# Reading a nanobody interface on a restriction endonuclease, substitution by substitution

The target is a restriction endonuclease from a Clostridia bacterium, a member of a class of enzymes that cut DNA. The sequence used here may be just one domain of it. The site is a patch of strands, loops and neighbouring helices, with acidic and basic side chains set among stretches of exposed backbone.

Target sequence: MELVYKGWPLALLIGVFLVIKVRSWRRQEKMMAAGLYEVDRMSKREFRDFCLLLLRRLGYKVKSSPAKKQWVHFVVEKEGRHIAVLTKHYRRNVSSRLVEKIARSAPLYGCQEALLITNRDYTLEAKELANSLGVDLWNRDRIIDLLLALRRQGK

The binder is a 121-residue nanobody, with this starting sequence: QVQLVESGGGLVQAGGSLRLSCAASGRTSDIISDGWFRQAPGKEREFVAVVTSGGIRIDYAHSVKGRFTISRDNAKNTVYLQMNSLKPEDTAVYYCAVRVRGEGLISTTYWGQGTQVTVSS

A model of the two together, with the target as the first chain:
């Protein structure tokens, strides 16, 4: 049933698809702009979604979003490398506790690498632990640098 | 600024062994891990093995566990992959990968050019 098979029903389906696609694109551009100028105003969910979009624009493929999101929000892949990602939208610097937790959790998700992303920065203790455990840390400045680089590439 | 030279690939009969080497040169003091990946024709590149520069953590893909051994010679900045009990399914281009820590606790992965491993039945 459902759709009458004449020219105008197909045209309506195409039109709805195009509207959905344009709205999705506009939402993504708004989110990328908010990441550049208003990242602190995002909710925790918005920040997580923004980080996922940022990673996709940088060429990462999303492999999974674990059901238990406490210490790993995404597993992403690039060039065969599997990376456990944790995002933290916070009002202060991220502590070494989170660095330890993602490092310990990454192997459980089949990941050889771990990445923390925050809208702020990291404590000295967190930076020292990340250096010893090989965890990558992206702070606000790194997010901004990546967004500006993507803009230069028209992405 | 890290250059990688892979060697040790070739043709071997099933059940045989090969030892791959990957020598790193340049700014090697900031290397935090070394790994091997492989890519068969028409397939995506896949993880094989990794070792941290301190040697504490070693991990293997399930398909090679028990047959392959990764090791590192820190004095020579060289990582090895000993491949035993080779199967035709192991046929691929094997790539050395090195993670290098940069400023800001961001790392970059450098890749070798790859070495062909062919396992005939």
């Amino acid at each position: 049933m459902e759709l009458v098979y004449k020219g105008w029903p197909l045209a309506l389906l195409i039109g709805v698809f195009l509207v959905i696609k344009v709205r999705s694109w506009r939402r993504q551009e708004k989110m990328m702009a908010a990441g550049l100028y208003e990242v602190d105003r995002m909710s925790k969910r918005e920040f997580r979604d923004f980080c996922l979009l940022l990673l996709r624009r940088l060429g990462y493929k999303v492999k999974s979003s674990p059901a238990k999101k406490q210490w790993v929000h995404f597993v992403v892949e690039k060039e065969g490398r599997h990376i456990a990602v944790l995002t933290k939208h916070y009002r202060r610097n991220v502590s070494s506790r989170l660095v330890e937790k993602i490092a310990r959790s990454a192997p459980l998700y089949g990941c050889q690498e771990a990445l923390l992303i925050t809208n702020r920065d990291y404590t000295l203790e967190a930076k020292e632990l990340a250096n010893s455990l090989g965890v990558d840390l992206w702070n606000r400045d790194r997010i901004i640098d990546l967004l500006l680089a993507l803009r230069r590439q028209g992405k | 600024q890290v250059q990688l030279v892979e060697s040790g690939g070739g043709l071997v009969q099933a059940g045989g062994s090969l030892r791959l080497s990957c020598a790193a040169s340049g700014r090697t003091s900031d290397i935090i891990s070394d790994g091997w990946f492989r890519q068969a024709p028409g397939k995506e590149r896949e993880f094989v093995a990794v070792v941290t520069s301190g040697g504490i953590r070693i991990d293997y893909a399930h398909s090679v566990k028990g047959r392959f051994t990764i090791s590192r010679d820190n004095a020579k900045n060289t990582v090895y992959l000993q491949m035993n009990s080779l199967k035709p399914e192991d046929t691929a281009v094997y790539y050395c990968a090195v993670r290098v820590r940069g400023e800001g606790l961001i790392s970059t992965t450098y890749w070798g050019q790859g070495t062909q491993v062919t396992v005939s039945s």

Residues are numbered sequentially along each chain, not by an antibody numbering scheme. Every complex described here is a computed model, and every binding outcome is a prediction drawn from those models, not a measurement.

In the starting design, the nanobody's CDR3 loop runs along the target from Arg81 and Glu113 to Asp136 and the helix carrying Asn131. Its framework meets the target around Lys61, Glu79 and Gln112. Each candidate is built on the running best and compared with it.

## Candidate 1: I32L and T109I

This candidate pairs I32L in CDR1 with T109I in CDR3, and predicted affinity decreases sharply. In the starting design, the binder's Ile32 rests on the target's Gly134, and its Thr109 lies against the target's Arg81. The variant yields no reliable pose, so there are no new contacts to inspect. Isoleucine may be too bulky beside Arg81, but the two substitutions cannot be separated here. The starting design remains the running best.

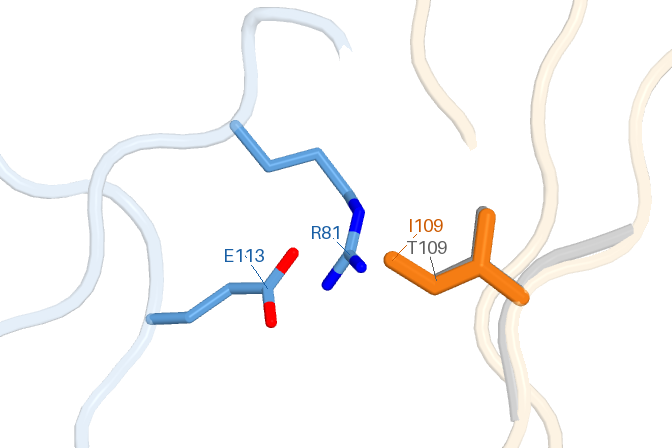
T109I, with the variant laid onto the earlier design's pose, showing the old side chain in gray, the new one in orange and target residues Arg81 and Glu113 in blue. Here and below, any dashes link polar atoms that lie close in one sampled model; the discussion ignores those that don't recur across predictions.

## Candidate 2: T109S

With T109S alone, there is a large decrease in predicted affinity. Serine is threonine without its methyl group, and it trades packing against the target's Arg81 for a hydrogen bond to it. Elsewhere, the binder's Ile32 comes away from the target's Gly134, and framework Arg45 comes away from the target's Glu79. The methyl group may help seat the binder in a way that the new hydrogen bond cannot replace. Thr109 stays.

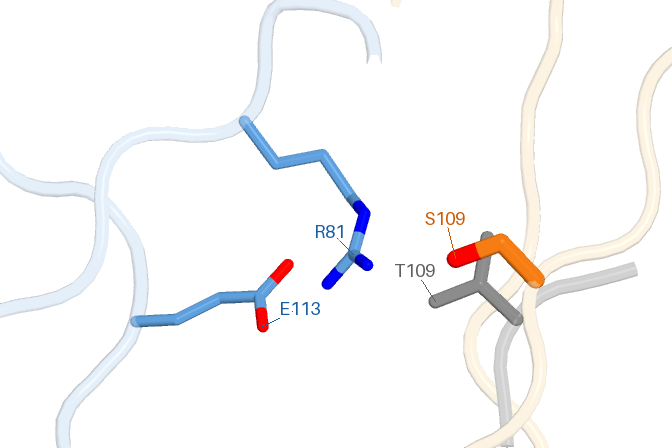
T109S beside the target's Arg81 and Glu113.

## Candidate 3: T52Q and G55T

T52Q and G55T, both in CDR2, together increase predicted affinity. Neither original residue has a lasting contact with the target. The longer Gln52 now reaches the backbone of the target's Gln112 and forms a hydrogen bond, while Thr55 brushes the target's Ser132 and Leu133. Extending CDR2 toward unused surface plausibly explains the gain, though neither substitution can claim it alone. Both enter the running best.

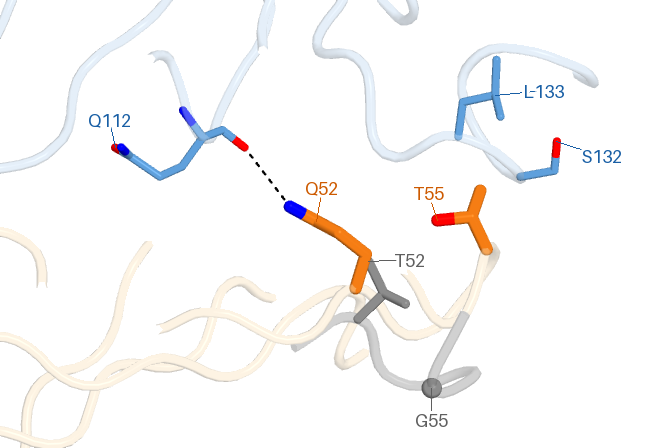
T52Q and G55T with the target's Gln112, Ser132 and Leu133.

## Candidate 4: I32L and T109Y

Here I32L is combined with T109Y, and predicted affinity decreases steeply. The original residues pack against the target's Gly134 and Arg81, respectively, but the variant cannot be placed on the target with confidence. An aromatic ring can stack against arginine, yet it needs far more room than threonine. Crowding at binder position 109 would fit both this result and candidate 1, although both also carry I32L. Neither substitution is kept.

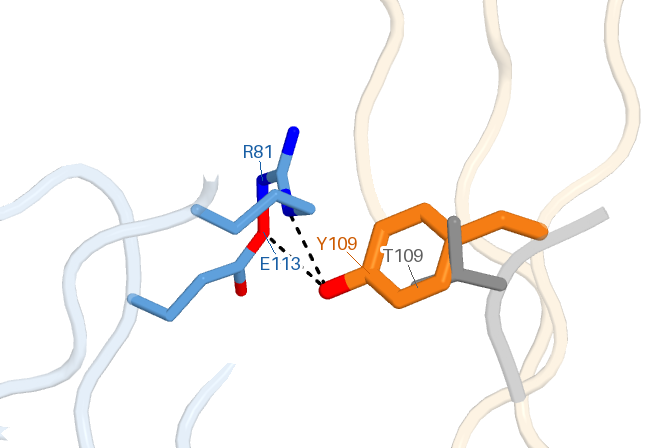
T109Y next to the target's Arg81 and Glu113.

## Candidate 5: L105Y

Predicted affinity increases with L105Y in CDR3. The binder's Leu105 lies against the target's Lys127, Asn131 and Leu137, and makes a backbone-to-backbone hydrogen bond with Leu137. Tyr105 preserves all of this, so the contacts alone do not explain the gain. A broad ring with a polar tip may simply be a better cover for a patch that mixes leucine with polar helix residues. Tyr105 joins the running best.

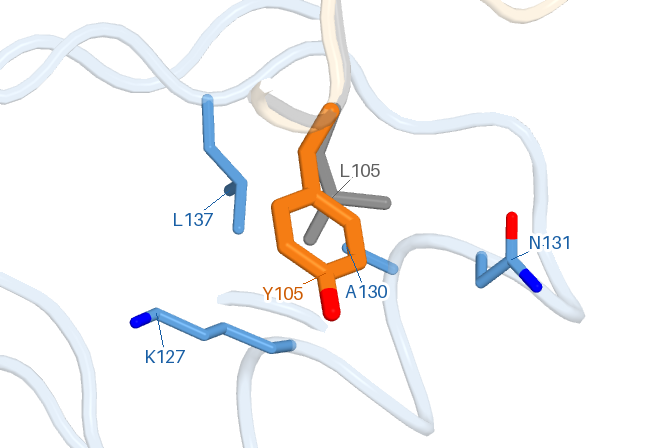
L105Y among the target's Lys127, Ala130, Asn131 and Leu137.

## Candidate 6: I106G

I106G removes the next CDR3 side chain altogether, and predicted affinity is essentially unchanged. Ile106 packs against the target's Arg142, whereas Gly106 only grazes the target's Asp136, Leu137 and Trp138. The backbone of the binder's Ser107 also loses its hydrogen bond to Asp136. Neither lost contact seems to contribute much, but with no gain on offer, the running best keeps Ile106.

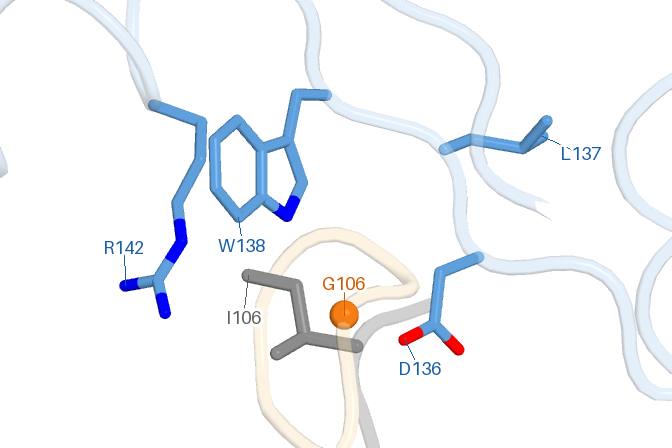
I106G near the target's Asp136, Leu137, Trp138 and Arg142.

## Candidate 7: T109V

Predicted affinity holds about level with T109V. Valine has nearly the shape of threonine, with a methyl group in place of the hydroxyl, and it packs against the target's Arg81 as threonine does. Taken with the serine result, this suggests that a compact, branched shape matters more here than hydrogen bonding. The running best retains Thr109.

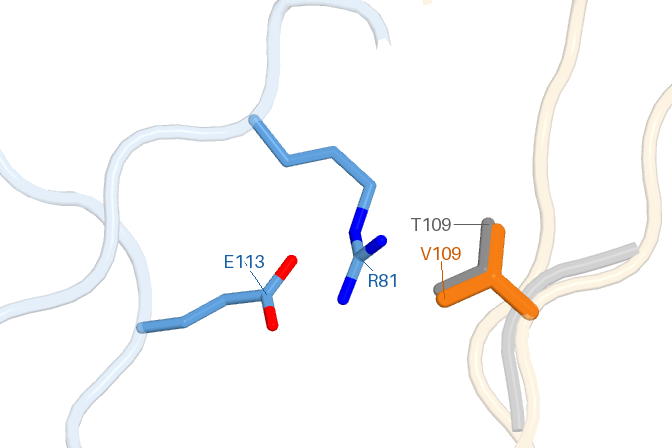
T109V alongside the target's Arg81 and Glu113.

## Candidate 8: E103P

E103P, in CDR3, makes no appreciable difference to predicted affinity. Neither the glutamate nor the proline has a persistent contact with the target. Losing a negative charge and restricting the backbone both appear tolerable at this point in the loop. The substitution is not carried forward.

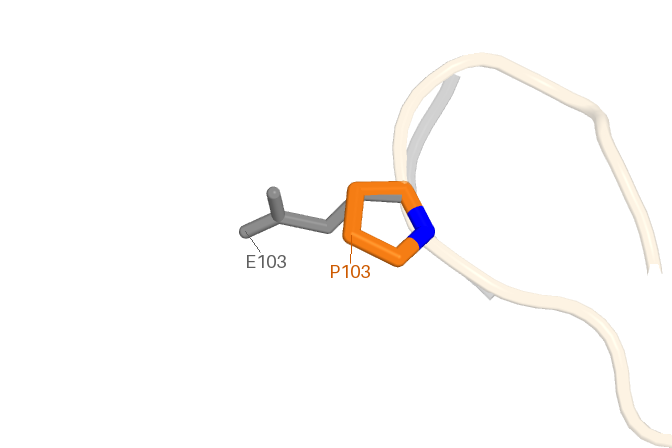
E103P, with no target residue close enough to be drawn.

## Candidate 9: S107E

The CDR3 substitution S107E brings a large decrease in predicted affinity. The binder's Ser107 hydrogen-bonds to the target's Asp136 through both its side chain and its backbone. With glutamate, no dependable pose emerges. A longer side chain probably fits poorly in this spot, and placing a negative charge next to aspartate would add repulsion. Ser107 stays.

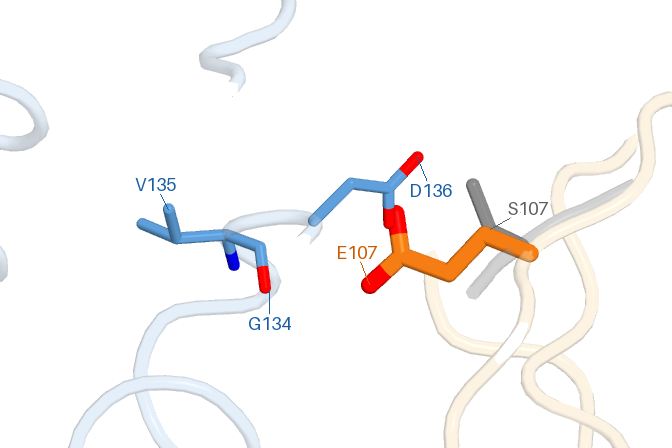
S107E, laid onto the earlier design's pose, near the target's Gly134, Val135 and Asp136.

## Candidate 10: R99N

When R99N is made in CDR3, predicted affinity decreases substantially. Arg99 spans the site: it packs against the target's Glu113, hydrogen-bonds to the backbone of Gly134 and forms a salt bridge with Asp136. Asn99 manages only a hydrogen bond to Glu113. The short, neutral amide apparently lacks the reach and charge to tie these parts of the target together. The running best is unchanged.

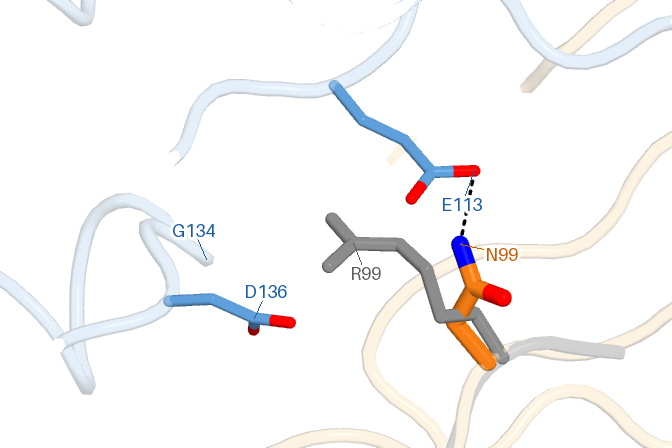
R99N with the target's Glu113, Gly134 and Asp136.

## Candidate 11: R99L and Y105Q

Combining R99L with Y105Q decreases predicted affinity by a wide margin. The variant has no convincing pose, so any explanation rests on the old contacts. Leucine cannot reproduce Arg99's salt bridge to the target's Asp136 or its hydrogen bond to Gly134. Glutamine offers less surface than tyrosine to the target's Lys127, Asn131 and Leu137. Candidate 10 suggests that losing the arginine could be enough, leaving the effect of Y105Q unknown. Both substitutions are dropped.

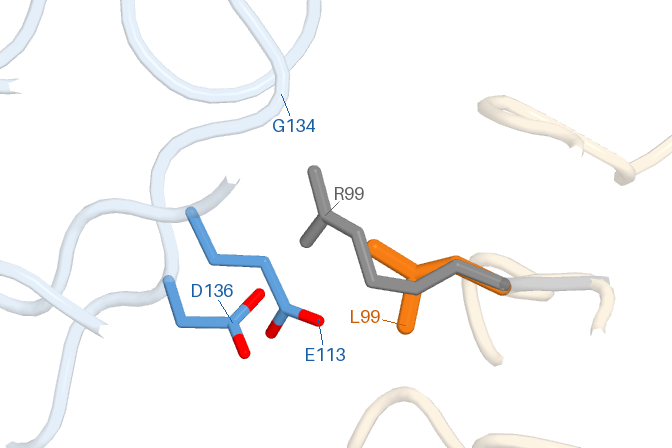
R99L, laid onto the earlier design's pose, beside the target's Glu113, Gly134 and Asp136.

## Candidate 12: R101V and S107K

R101V and S107K arrive together in CDR3, and predicted affinity decreases heavily. Arg101 forms a salt bridge with the target's Asp136, lies against Gly134, and hydrogen-bonds to Asn131 and the backbones of Ala130 and Val135. Val101 merely packs against Asn131. Lys107 reaches some of the arginine's former partners, bonding to Asn131 and the Val135 backbone, but it only rests against Asp136, without serine's hydrogen bonds.

The disruption spreads along the binder: Arg99 loses its salt bridge to Asp136, and Tyr105 loses both its packing and its backbone bond with the target's Leu137. A positive charge nearby seems no substitute for the original geometry, though the cost cannot be divided between the substitutions. Neither is adopted.

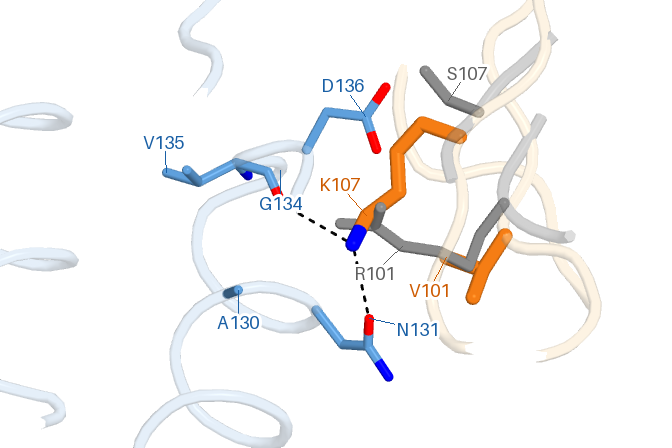
R101V and S107K with the target's Ala130, Asn131, Gly134, Val135 and Asp136.

## Candidate 13: I32T and S107H

A steep decrease in predicted affinity follows I32T and S107H. The binder's Ile32, by now only lightly touching the target's Gly134, gives way to a threonine with no stable contact. His107 keeps serine's hydrogen bonds to the target's Asp136 and packs against Gly134 and Asp136, while the binder's Ile106 gains contact with the target's Trp138.

However, the binder's Arg101 loses its salt bridge to Asp136 and its bonds to the Ala130 and Val135 backbones. The histidine ring may be displacing it, which would fit the poor showing of every larger residue tried at position 107, although I32T could contribute too. The running best stands.

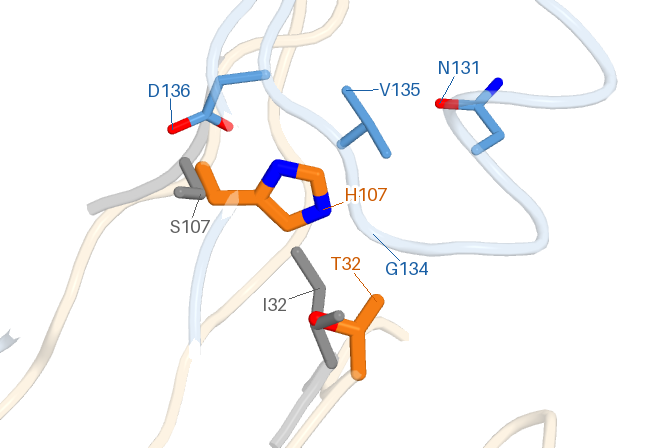
S107H and I32T around the target's Asn131, Gly134, Val135 and Asp136.

## Candidate 14: Q52H

Q52H in CDR2 leaves predicted affinity about where it was. In the model of the running best, Gln52 only skims the target's Gln112, and His52 does the same. The hydrogen bond seen in candidate 3 thus seems to come and go, and either polar side chain appears acceptable. Gln52 is retained.

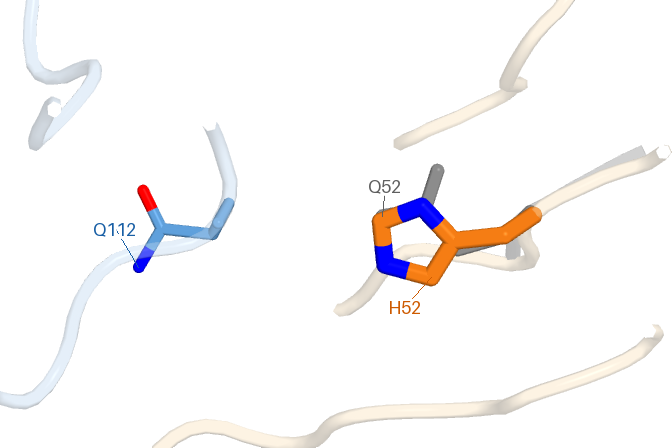
Q52H beside the target's Gln112.

## Candidate 15: I32L and G102L

With I32L in CDR1 and G102L in CDR3, predicted affinity increases. Leu32 packs against the target's Gly134, which Ile32 was only grazing. Glycine has no side chain, so it leaves backbone open for a nonpolar group to rest on. Binder position 102 has no sustained target contact before or after, and Ser107 again gives up its backbone hydrogen bond to the target's Asp136.

The gain could come from closer packing at position 32, a less flexible CDR3, or both. Since Leu32 is accommodated here, the bulky residues at position 109 become the likelier cause of the losses in candidates 1 and 4. Both substitutions enter the running best.

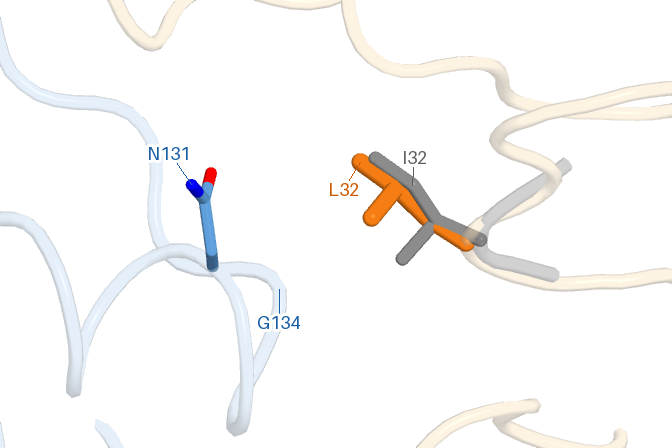
I32L near the target's Asn131 and Gly134.

## The final design

Candidate 15 is the best design overall, carrying I32L, T52Q, G55T, G102L and L105Y. Its predicted affinity is far higher than that of the start, and its interface is modelled with confidence.

Final sequence: QVQLVESGGGLVQAGGSLRLSCAASGRTSDILSDGWFRQAPGKEREFVAVVQSGTIRIDYAHSVKGRFTISRDNAKNTVYLQMNSLKPEDTAVYYCAVRVRLEGYISTTYWGQGTQVTVSS

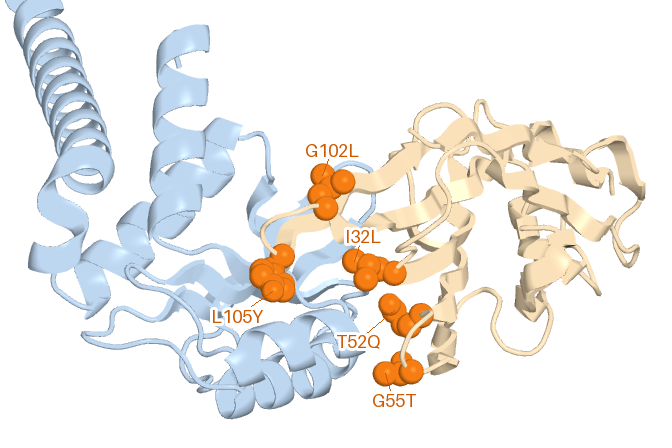
The whole final complex, with the target in pale blue, the binder in pale orange and the side chains that differ from the start as orange spheres.

## What this target wants from a binder

The predictions favor an interface centered on the target's Asp136. The binder's Arg99 and Arg101 both form salt bridges with it while bonding to nearby target backbone, and a small Ser107 adds a hydrogen bond. The evidence is most direct for positions 99 and 107, since Arg101 is only replaced as part of a pair.

Around that core, the models favor tyrosine at binder position 105, over the target's Lys127, Asn131 and Leu137, and a compact, branched threonine or valine at 109, against the target's Arg81. Leucines at 32 and 102 are favored as a pair, as are Gln52 and Thr55. Positions 103 and 106 tolerate the substitutions tried, and 52 also accepts histidine. The framework contacts, including those of Phe37, Arg45 and Trp111 with the target's Glu79 to Arg81 stretch, are present in the final model but untested.

The predictions argue against replacing either central arginine with a short, neutral residue, enlarging position 107, or shrinking position 109 to serine. Bulk at 109 is probably best avoided too. Above all, they favor keeping the network around Asp136 intact, since new contacts nearby do not appear to make up for disturbing it.